Designing a minibinder against a DUF4398 domain-containing protein from unclassified Nitrosospira

Target sequence: MALFLPGLIASGTPNAYGEDTNQSNSSEYHIARAKYYEETAMNLSIKAREQEQLLEHYEEKSYLYGKRAQDLQAHTWALMRKYRRASMENLTKAADHRRIGSDLEKNNYFSSRQQEDELISN

Starting binder: QSDFKKLQRKIYKDSFELMVKLYQALRSSGVSPEDAAEVLKSFNSYFFKFTDILDKLEEKAEKED

Co-folded model of the target and the binder:
Amino acid sequence: MALFLPGLIASGTPNAYGEDTNQSNSSEYHIARAKYYEETAMNLSIKAREQEQLLEHYEEKSYLYGKRAQDLQAHTWALMRKYRRASMENLTKAADHRRIGSDLEKNNYFSSRQQEDELISN
Amino acid sequence: QSDFKKLQRKIYKDSFELMVKLYQALRSSGVSPEDAAEVLKSFNSYFFKFTDILDKLEEKAEKED
């Protein structure tokens, strides 16, 4: 049961190896941060789904809980809301990092092509 | 008690599911991860605006003002 796209879950390619001193300027660093935030968002969405299922249980079986039924439903709803908002906040952070990584990658490619052309010609 | 609470819960649930489906559709159509993520960022901005308003309306309705 995959709640997220396969592209949101990277299967363990941590390219954080090798960049030590200036990580915020590395495309690989930002892509790794994006994947971290995407994984975090997935975990939070799983927690939200668990609360959703529990809320459905409390609503369907409210007669089992007597006077506590409304308090259990309110608490479960509050947790579900919290986890879904946190999940979406993490996806926003992931998107910011993916944009930065893409921009850095394009800049590095352009610079390398200019240097190569200069070396070849005269 | 609350048809409004049921509506609010449906909006939270359906908006998240729509976001996931939107990302999937964008990527399947060949949109880059970076561009698809920018669409999701925009979607999340509206989601927070909608849910903040709904939360305040729920608070107002509970006070019966």

All structures and effects described here are computed predictions, and no binding has been measured.

Problem: What does S15A, in the binder's first helix, do to the starting template?

Solution: Predicted affinity is much lower. Binder Ser15 has no lasting contact with the target, yet with alanine the model cannot place the binder reliably. The contacts do not explain this.

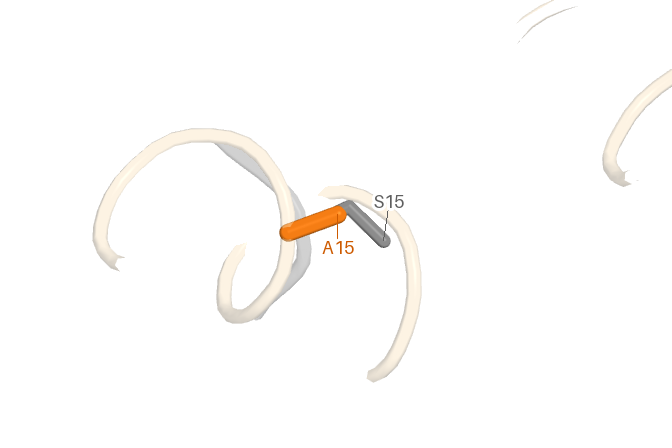
S15A, with no target residue near enough to draw; close-ups show old side chains in gray, new ones in orange and target residues in blue. The close-ups each come from a single predicted structure, whose polar contacts are dashed; only those that persist from model to model count as bonds in the text.

Problem: How does N44M, in the second helix, compare with the template?

Solution: It is expected to reduce affinity. Binder Asn44 rests against target Met88 and hydrogen-bonds to its backbone and to target Thr92. The mutant's placement is uncertain, perhaps because methionine is longer and lacks the amide that makes those bonds.

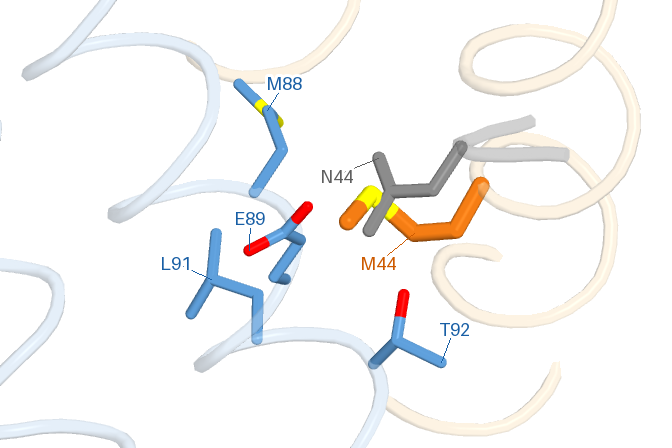
N44M beside target Met88, Glu89, Leu91 and Thr92.

Problem: What follows from V20R, in the first helix?

Solution: This mutant is less likely to bind, by the model. Binder Val20 makes no regular target contact, and arginine leaves the complex poorly defined. A long, charged side chain may fit badly here, though no contact shows why.

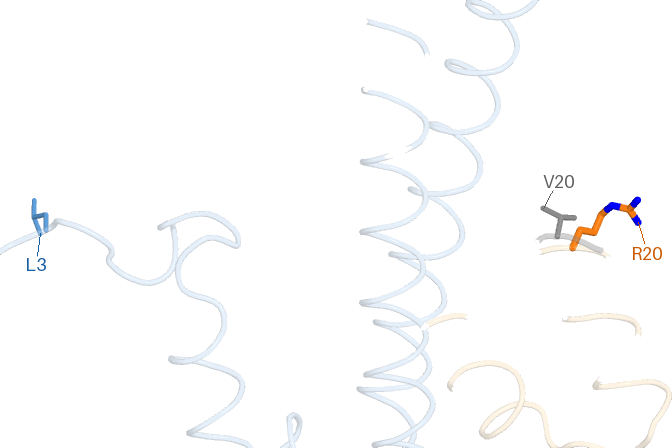
V20R beside target Leu3.

Problem: What is the effect of E34K/D55E, both in the second helix?

Solution: The pair is computed to be strongly unfavorable. In the template, binder Glu34 lies against target Arg98 and Ser102, and binder Asp55 forms a salt bridge with target Arg81. The mutant has no dependable binding geometry. Reversing a charge beside arginine is a plausible cause, but lengthening the other acid could also matter.

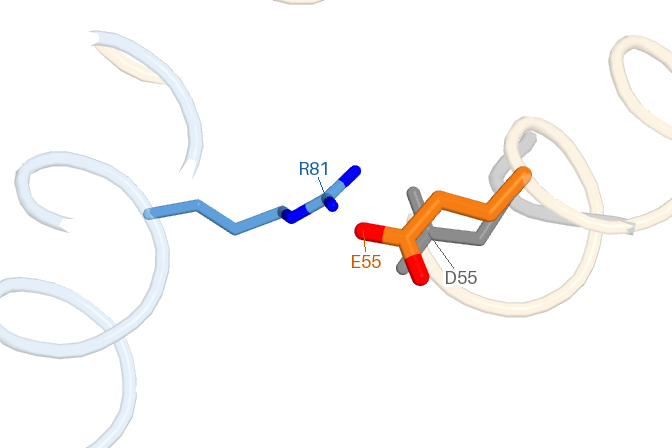
D55E, overlaid on the earlier pose, with target Arg81.

Problem: How does Y23W, in the first helix, fare?

Solution: It is expected to enhance affinity greatly. Binder Tyr23 has no persistent partner, whereas tryptophan packs against target Glu38, Met42 and Leu91, probably because its larger ring reaches their nonpolar atoms. The binder shifts, bringing its Phe16 onto target Ser87 and losing the salt bridge from its own Glu38 to target Arg99. This mutant becomes the template.

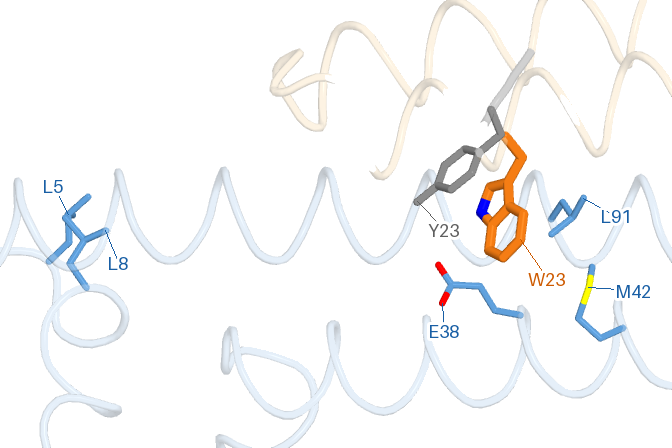
Y23W among target Leu5, Leu8, Glu38, Met42 and Leu91.

Problem: What happens with M19T, one turn from binder Trp23?

Solution: Predicted affinity falls sharply. Binder Met19 covers target Met88 and Leu91, while threonine reaches only Met88. Binder Leu40 picks up Leu91, but the short, polar threonine seems a poor substitute on this hydrophobic patch.

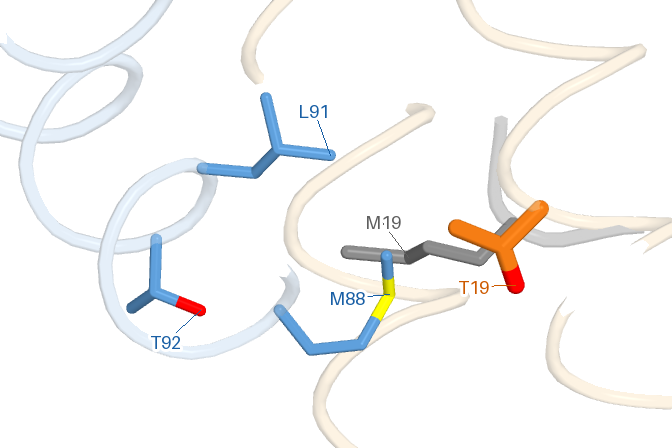
M19T with target Met88, Leu91 and Thr92.

Problem: What does E34Y do in the second helix?

Solution: The mutation is computed to be unfavorable. Binder Glu34 now rests on target Arg99 and pairs with target Lys106, though it also lies near the like-charged target Asp103. Tyrosine keeps only the Arg99 contact, suggesting that the salt bridge is worth more than relief from repulsion.

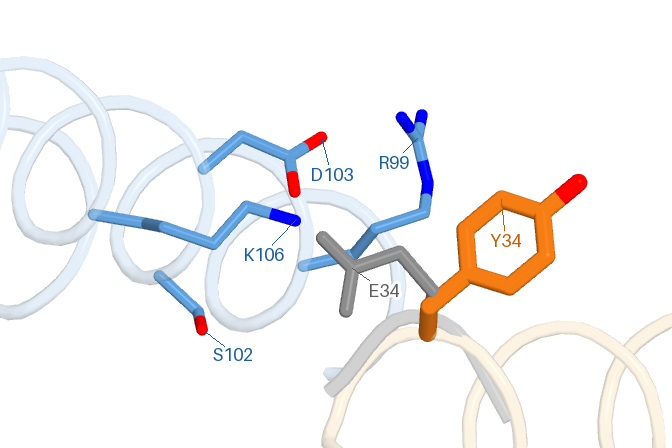
E34Y near target Arg99, Ser102, Asp103 and Lys106.

Problem: How does the first-helix pair R9F/W23K compare?

Solution: By the model, it is far less likely to bind. Binder Arg9 packs against target Leu55 and Trp77 and pairs with target Glu59. The mutant gives up both that charge and the Trp23 ring, and cannot be positioned with confidence. Either loss could be responsible.

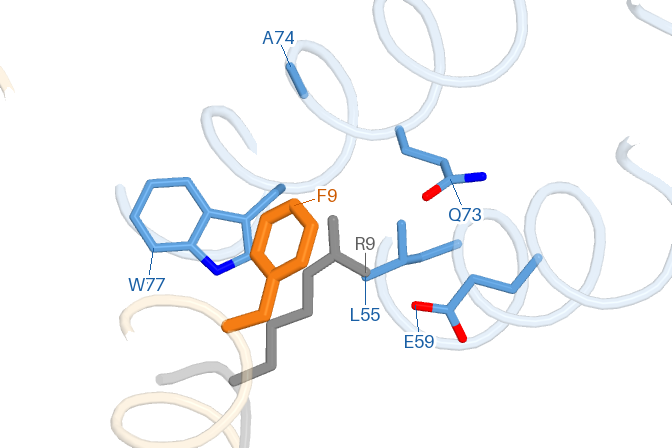
R9F near target Leu55, Glu59, Gln73, Ala74 and Trp77.

Problem: What does W23K do alone?

Solution: Predicted affinity is much lower. Lysine keeps none of tryptophan's packing on target Glu38, Met42 and Leu91, and the binder moves, taking its Phe16 off target Ser87 and Met88. A flexible, charged chain apparently cannot replace the ring. This could account for the previous result without R9F.

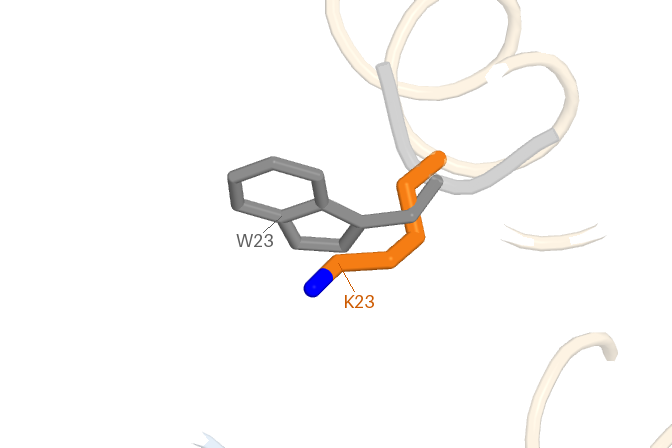
W23K, with the old binder overlaid on the new pose and no target residue near enough to draw.

Problem: What comes of N44V/E62L, in the second helix?

Solution: Together they are expected to enhance affinity. Binder Asn44 by now only packs against target Met88, so valine keeps that contact with a nonpolar group and sacrifices no hydrogen bond. Neither glutamate nor leucine at binder position 62 holds a target contact. Elsewhere, binder Tyr12 gains a hydrogen bond to target Arg81 and binder Trp23 reaches target Ala41, while binder Arg9 loses its salt bridge. Credit cannot be split between the mutations, and both enter the template.

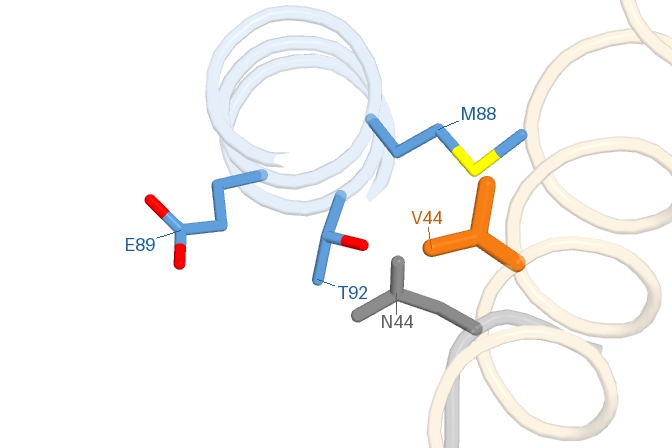
N44V beside target Met88, Glu89 and Thr92.

Problem: How does W23Y/E58Y, with a mutation in each helix, fare?

Solution: This mutant is less likely to bind, by the model. Tyrosine loses the packing of binder Trp23 on target Glu38, Ala41, Met42 and Leu91, which probably explains the drop. Binder position 58 has no stable partner before or after, although binder Arg9 regains target Glu59.

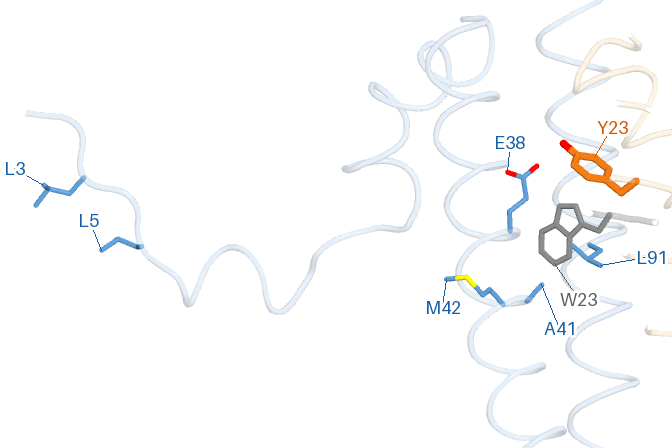
W23Y among target residues including Glu38, Ala41, Met42 and Leu91.

Problem: What is the effect of F4Q/W23Y, in the first helix?

Solution: It is computed to be highly unfavorable. Binder position 4 stays out of steady contact with either side chain, and Tyr23 again misses tryptophan's partners. The binder shifts, its Tyr12 losing the bond to target Arg81 and its Phe16 leaving target Ser45 and Ser87. The share due to F4Q is unknown.

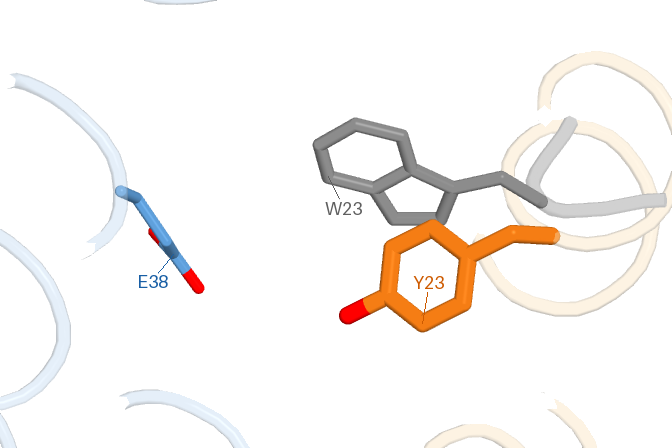
W23Y with target Glu38, the old binder overlaid on the new pose.

Problem: What about W23Y/D55S/E58Y, spanning both helices?

Solution: Predicted affinity drops steeply, and no reliable arrangement emerges. Serine cannot keep the salt bridge from binder Asp55 to target Arg81. Since W23Y/E58Y alone costs less, that acid appears to matter, at least in this setting.

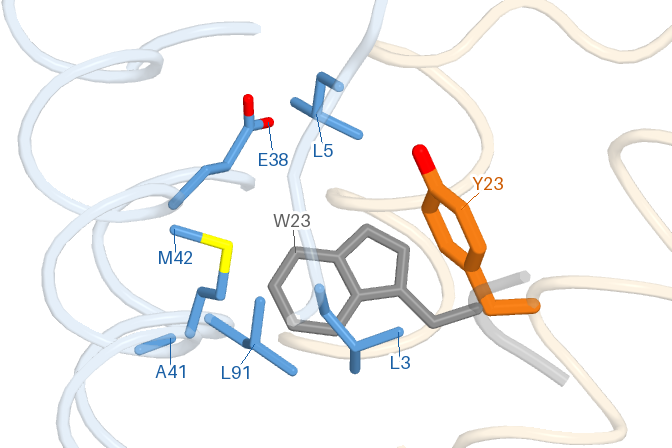
W23Y, overlaid on the earlier pose, near target residues including Glu38, Met42 and Leu91.

Problem: How does R27K/F43L/F48Y, also spanning both helices, compare?

Solution: It is expected to reduce affinity. Binder Lys27 pairs with target Glu38, unlike the arginine, but approaches the positive target Arg98. Leucine loses binder Phe43's glancing touch on target Met88. Binder Tyr48 adds backbone hydrogen bonds to target Arg85 and Glu89 but no longer packs on the latter. As the binder shifts, its Met19 leaves target Leu91 and its Trp23 leaves target Ala41 and Met42, losses that may outweigh the new polar bonds.

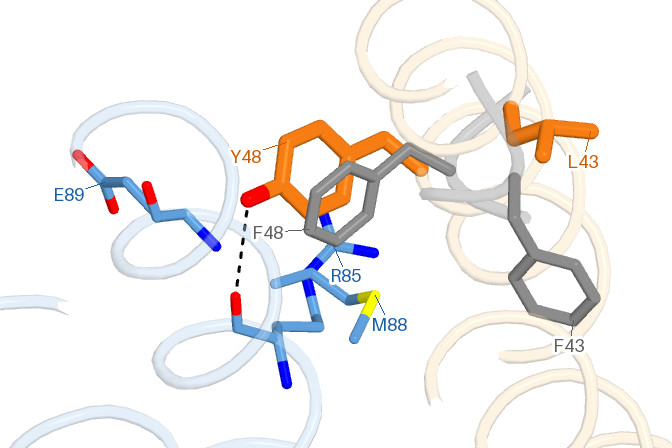
F48Y and F43L with target Arg85, Met88 and Glu89.

Problem: What follows from E17K/M19K/F48Y, across the two helices?

Solution: The model makes binding far less likely and finds no trustworthy placement. E17K removes an acid near target Glu52, and F48Y adds a hydroxyl beside target Arg85, Met88 and Glu89. M19K puts a charge where methionine covers target Met88 and Leu91. That is the likeliest cause, given M19T, but it is not tested alone.

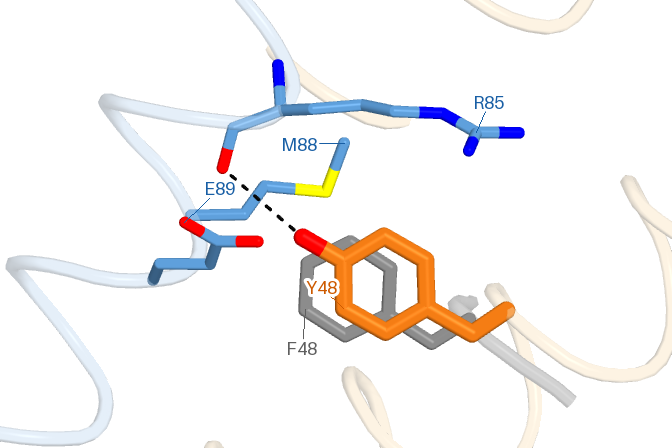
F48Y beside target Arg85, Met88 and Glu89.

Problem: What does the more hydrophobic R27I/K41L/V44F do?

Solution: Predicted affinity is lower. Binder Ile27 gains target Arg98, and binder Phe44 extends beyond target Met88 to Leu91 and Thr92. Leucine retains binder Lys41's packing on target Thr92 and Ala95 but forfeits its salt bridge to target Asp96. The binder also moves, its Met19 losing target Leu91, so the added bulk may displace useful contacts.

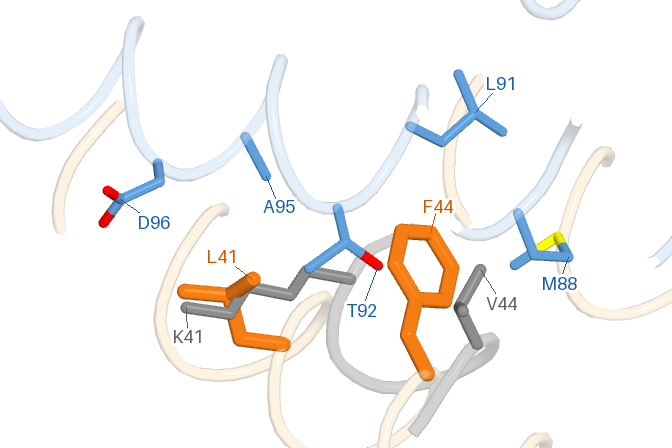
K41L and V44F with target Met88, Leu91, Thr92, Ala95 and Asp96.

Problem: How does W23Y/K41R, with a mutation in each helix, fare?

Solution: It is computed to be very unfavorable. Binder Arg41 keeps the salt bridge to target Asp96 and adds a backbone hydrogen bond to target Ala95, but leaves target Thr92. Binder Tyr23 holds none of tryptophan's contacts, probably the larger loss.

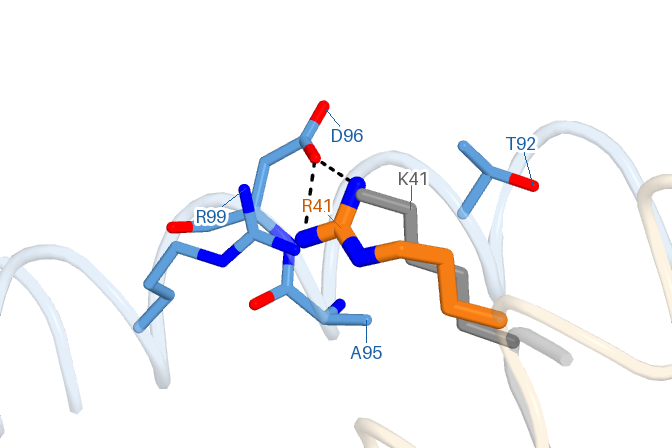
K41R near target Thr92, Ala95, Asp96 and Arg99.

Problem: What is the effect of K13R/R27K, in the first helix?

Solution: Predicted affinity is essentially unchanged. Binder Arg13 preserves lysine's salt bridge to target Glu52 and also touches target Arg84, while binder Lys27 pairs with target Glu38. Binder Trp23 loses target Ala41 and Met42, so gains and losses may cancel. The template stays.

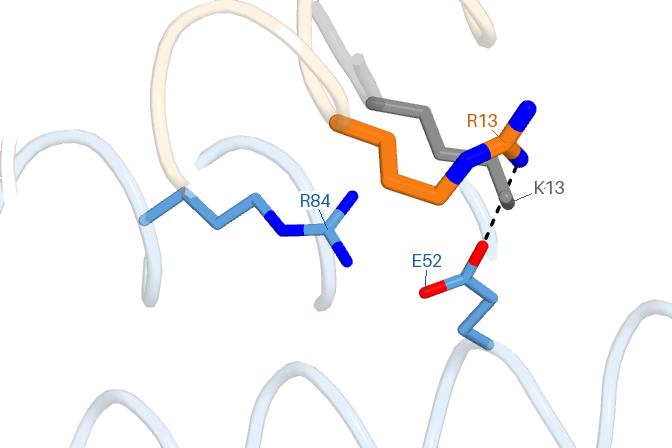
K13R with target Glu52 and Arg84.

Problem: What comes of W23Y/K41R/E58Y, across both helices?

Solution: This combination is expected to enhance affinity, and it becomes the template. The binder settles into a shifted position, where its Tyr23 hydrogen-bonds to target Glu38 and packs on Glu38 and Leu91, though not on Ala41 or Met42. Binder Tyr58, replacing a glutamate with no partner, lies against target Leu55, Glu59 and Trp77 and hydrogen-bonds to Glu59. Binder Lys5 gains target Glu59 and Gln73, while Arg41 keeps none of lysine's contacts. Since W23Y/E58Y and W23Y/K41R both lower predicted affinity, the benefit seems to depend on the combination. The contacts do not reveal how Arg41 helps.

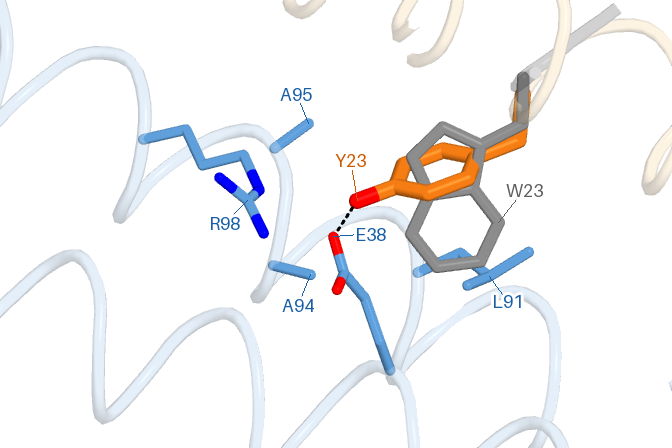
W23Y with target Glu38, Leu91, Ala94, Ala95 and Arg98, the old binder overlaid on the new pose.

That mutant is the best design overall, with a confidently modelled interface and much higher predicted affinity than the start. It carries K41R/N44V/E58Y/E62L, with position 23 back to tyrosine.

Final binder: QSDFKKLQRKIYKDSFELMVKLYQALRSSGVSPEDAAEVLRSFVSYFFKFTDILDKLYEKALKED

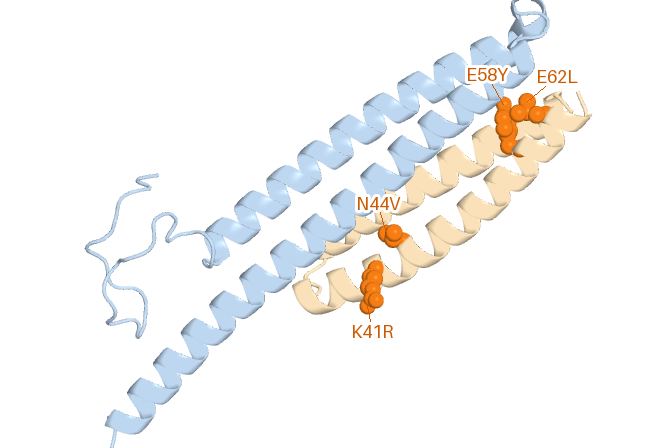
The whole final complex, with the target pale blue, the binder pale orange and side chains that differ from the start as orange spheres.

The predictions favor nonpolar cover over target Met88 and Leu91, supplied by binder Phe16, Met19, Leu40, Val44, Phe47 and Phe48. Position 19 does better with methionine than threonine or lysine, and mutants with bulky residues at 44 fare worse. Position 23 needs an aromatic ring facing target Glu38 and Leu91: tryptophan in most settings, tyrosine when both Arg41 and Tyr58 are present. Binder Tyr12 and Tyr58 add rings against target Trp77, and Leu62 finally rests on target Gln73 and Ala74.

Around this core, the model favors complementary charges: binder Arg9 at target Glu59, Arg27 at target Glu38, and acids at 52 and 55 near target Arg81 and Arg85. It also prefers glutamate to tyrosine at binder position 34. It disfavors lysine at 23, alanine at 15 and arginine at 20, as well as combinations that add contacts while loosening the hydrophobic core.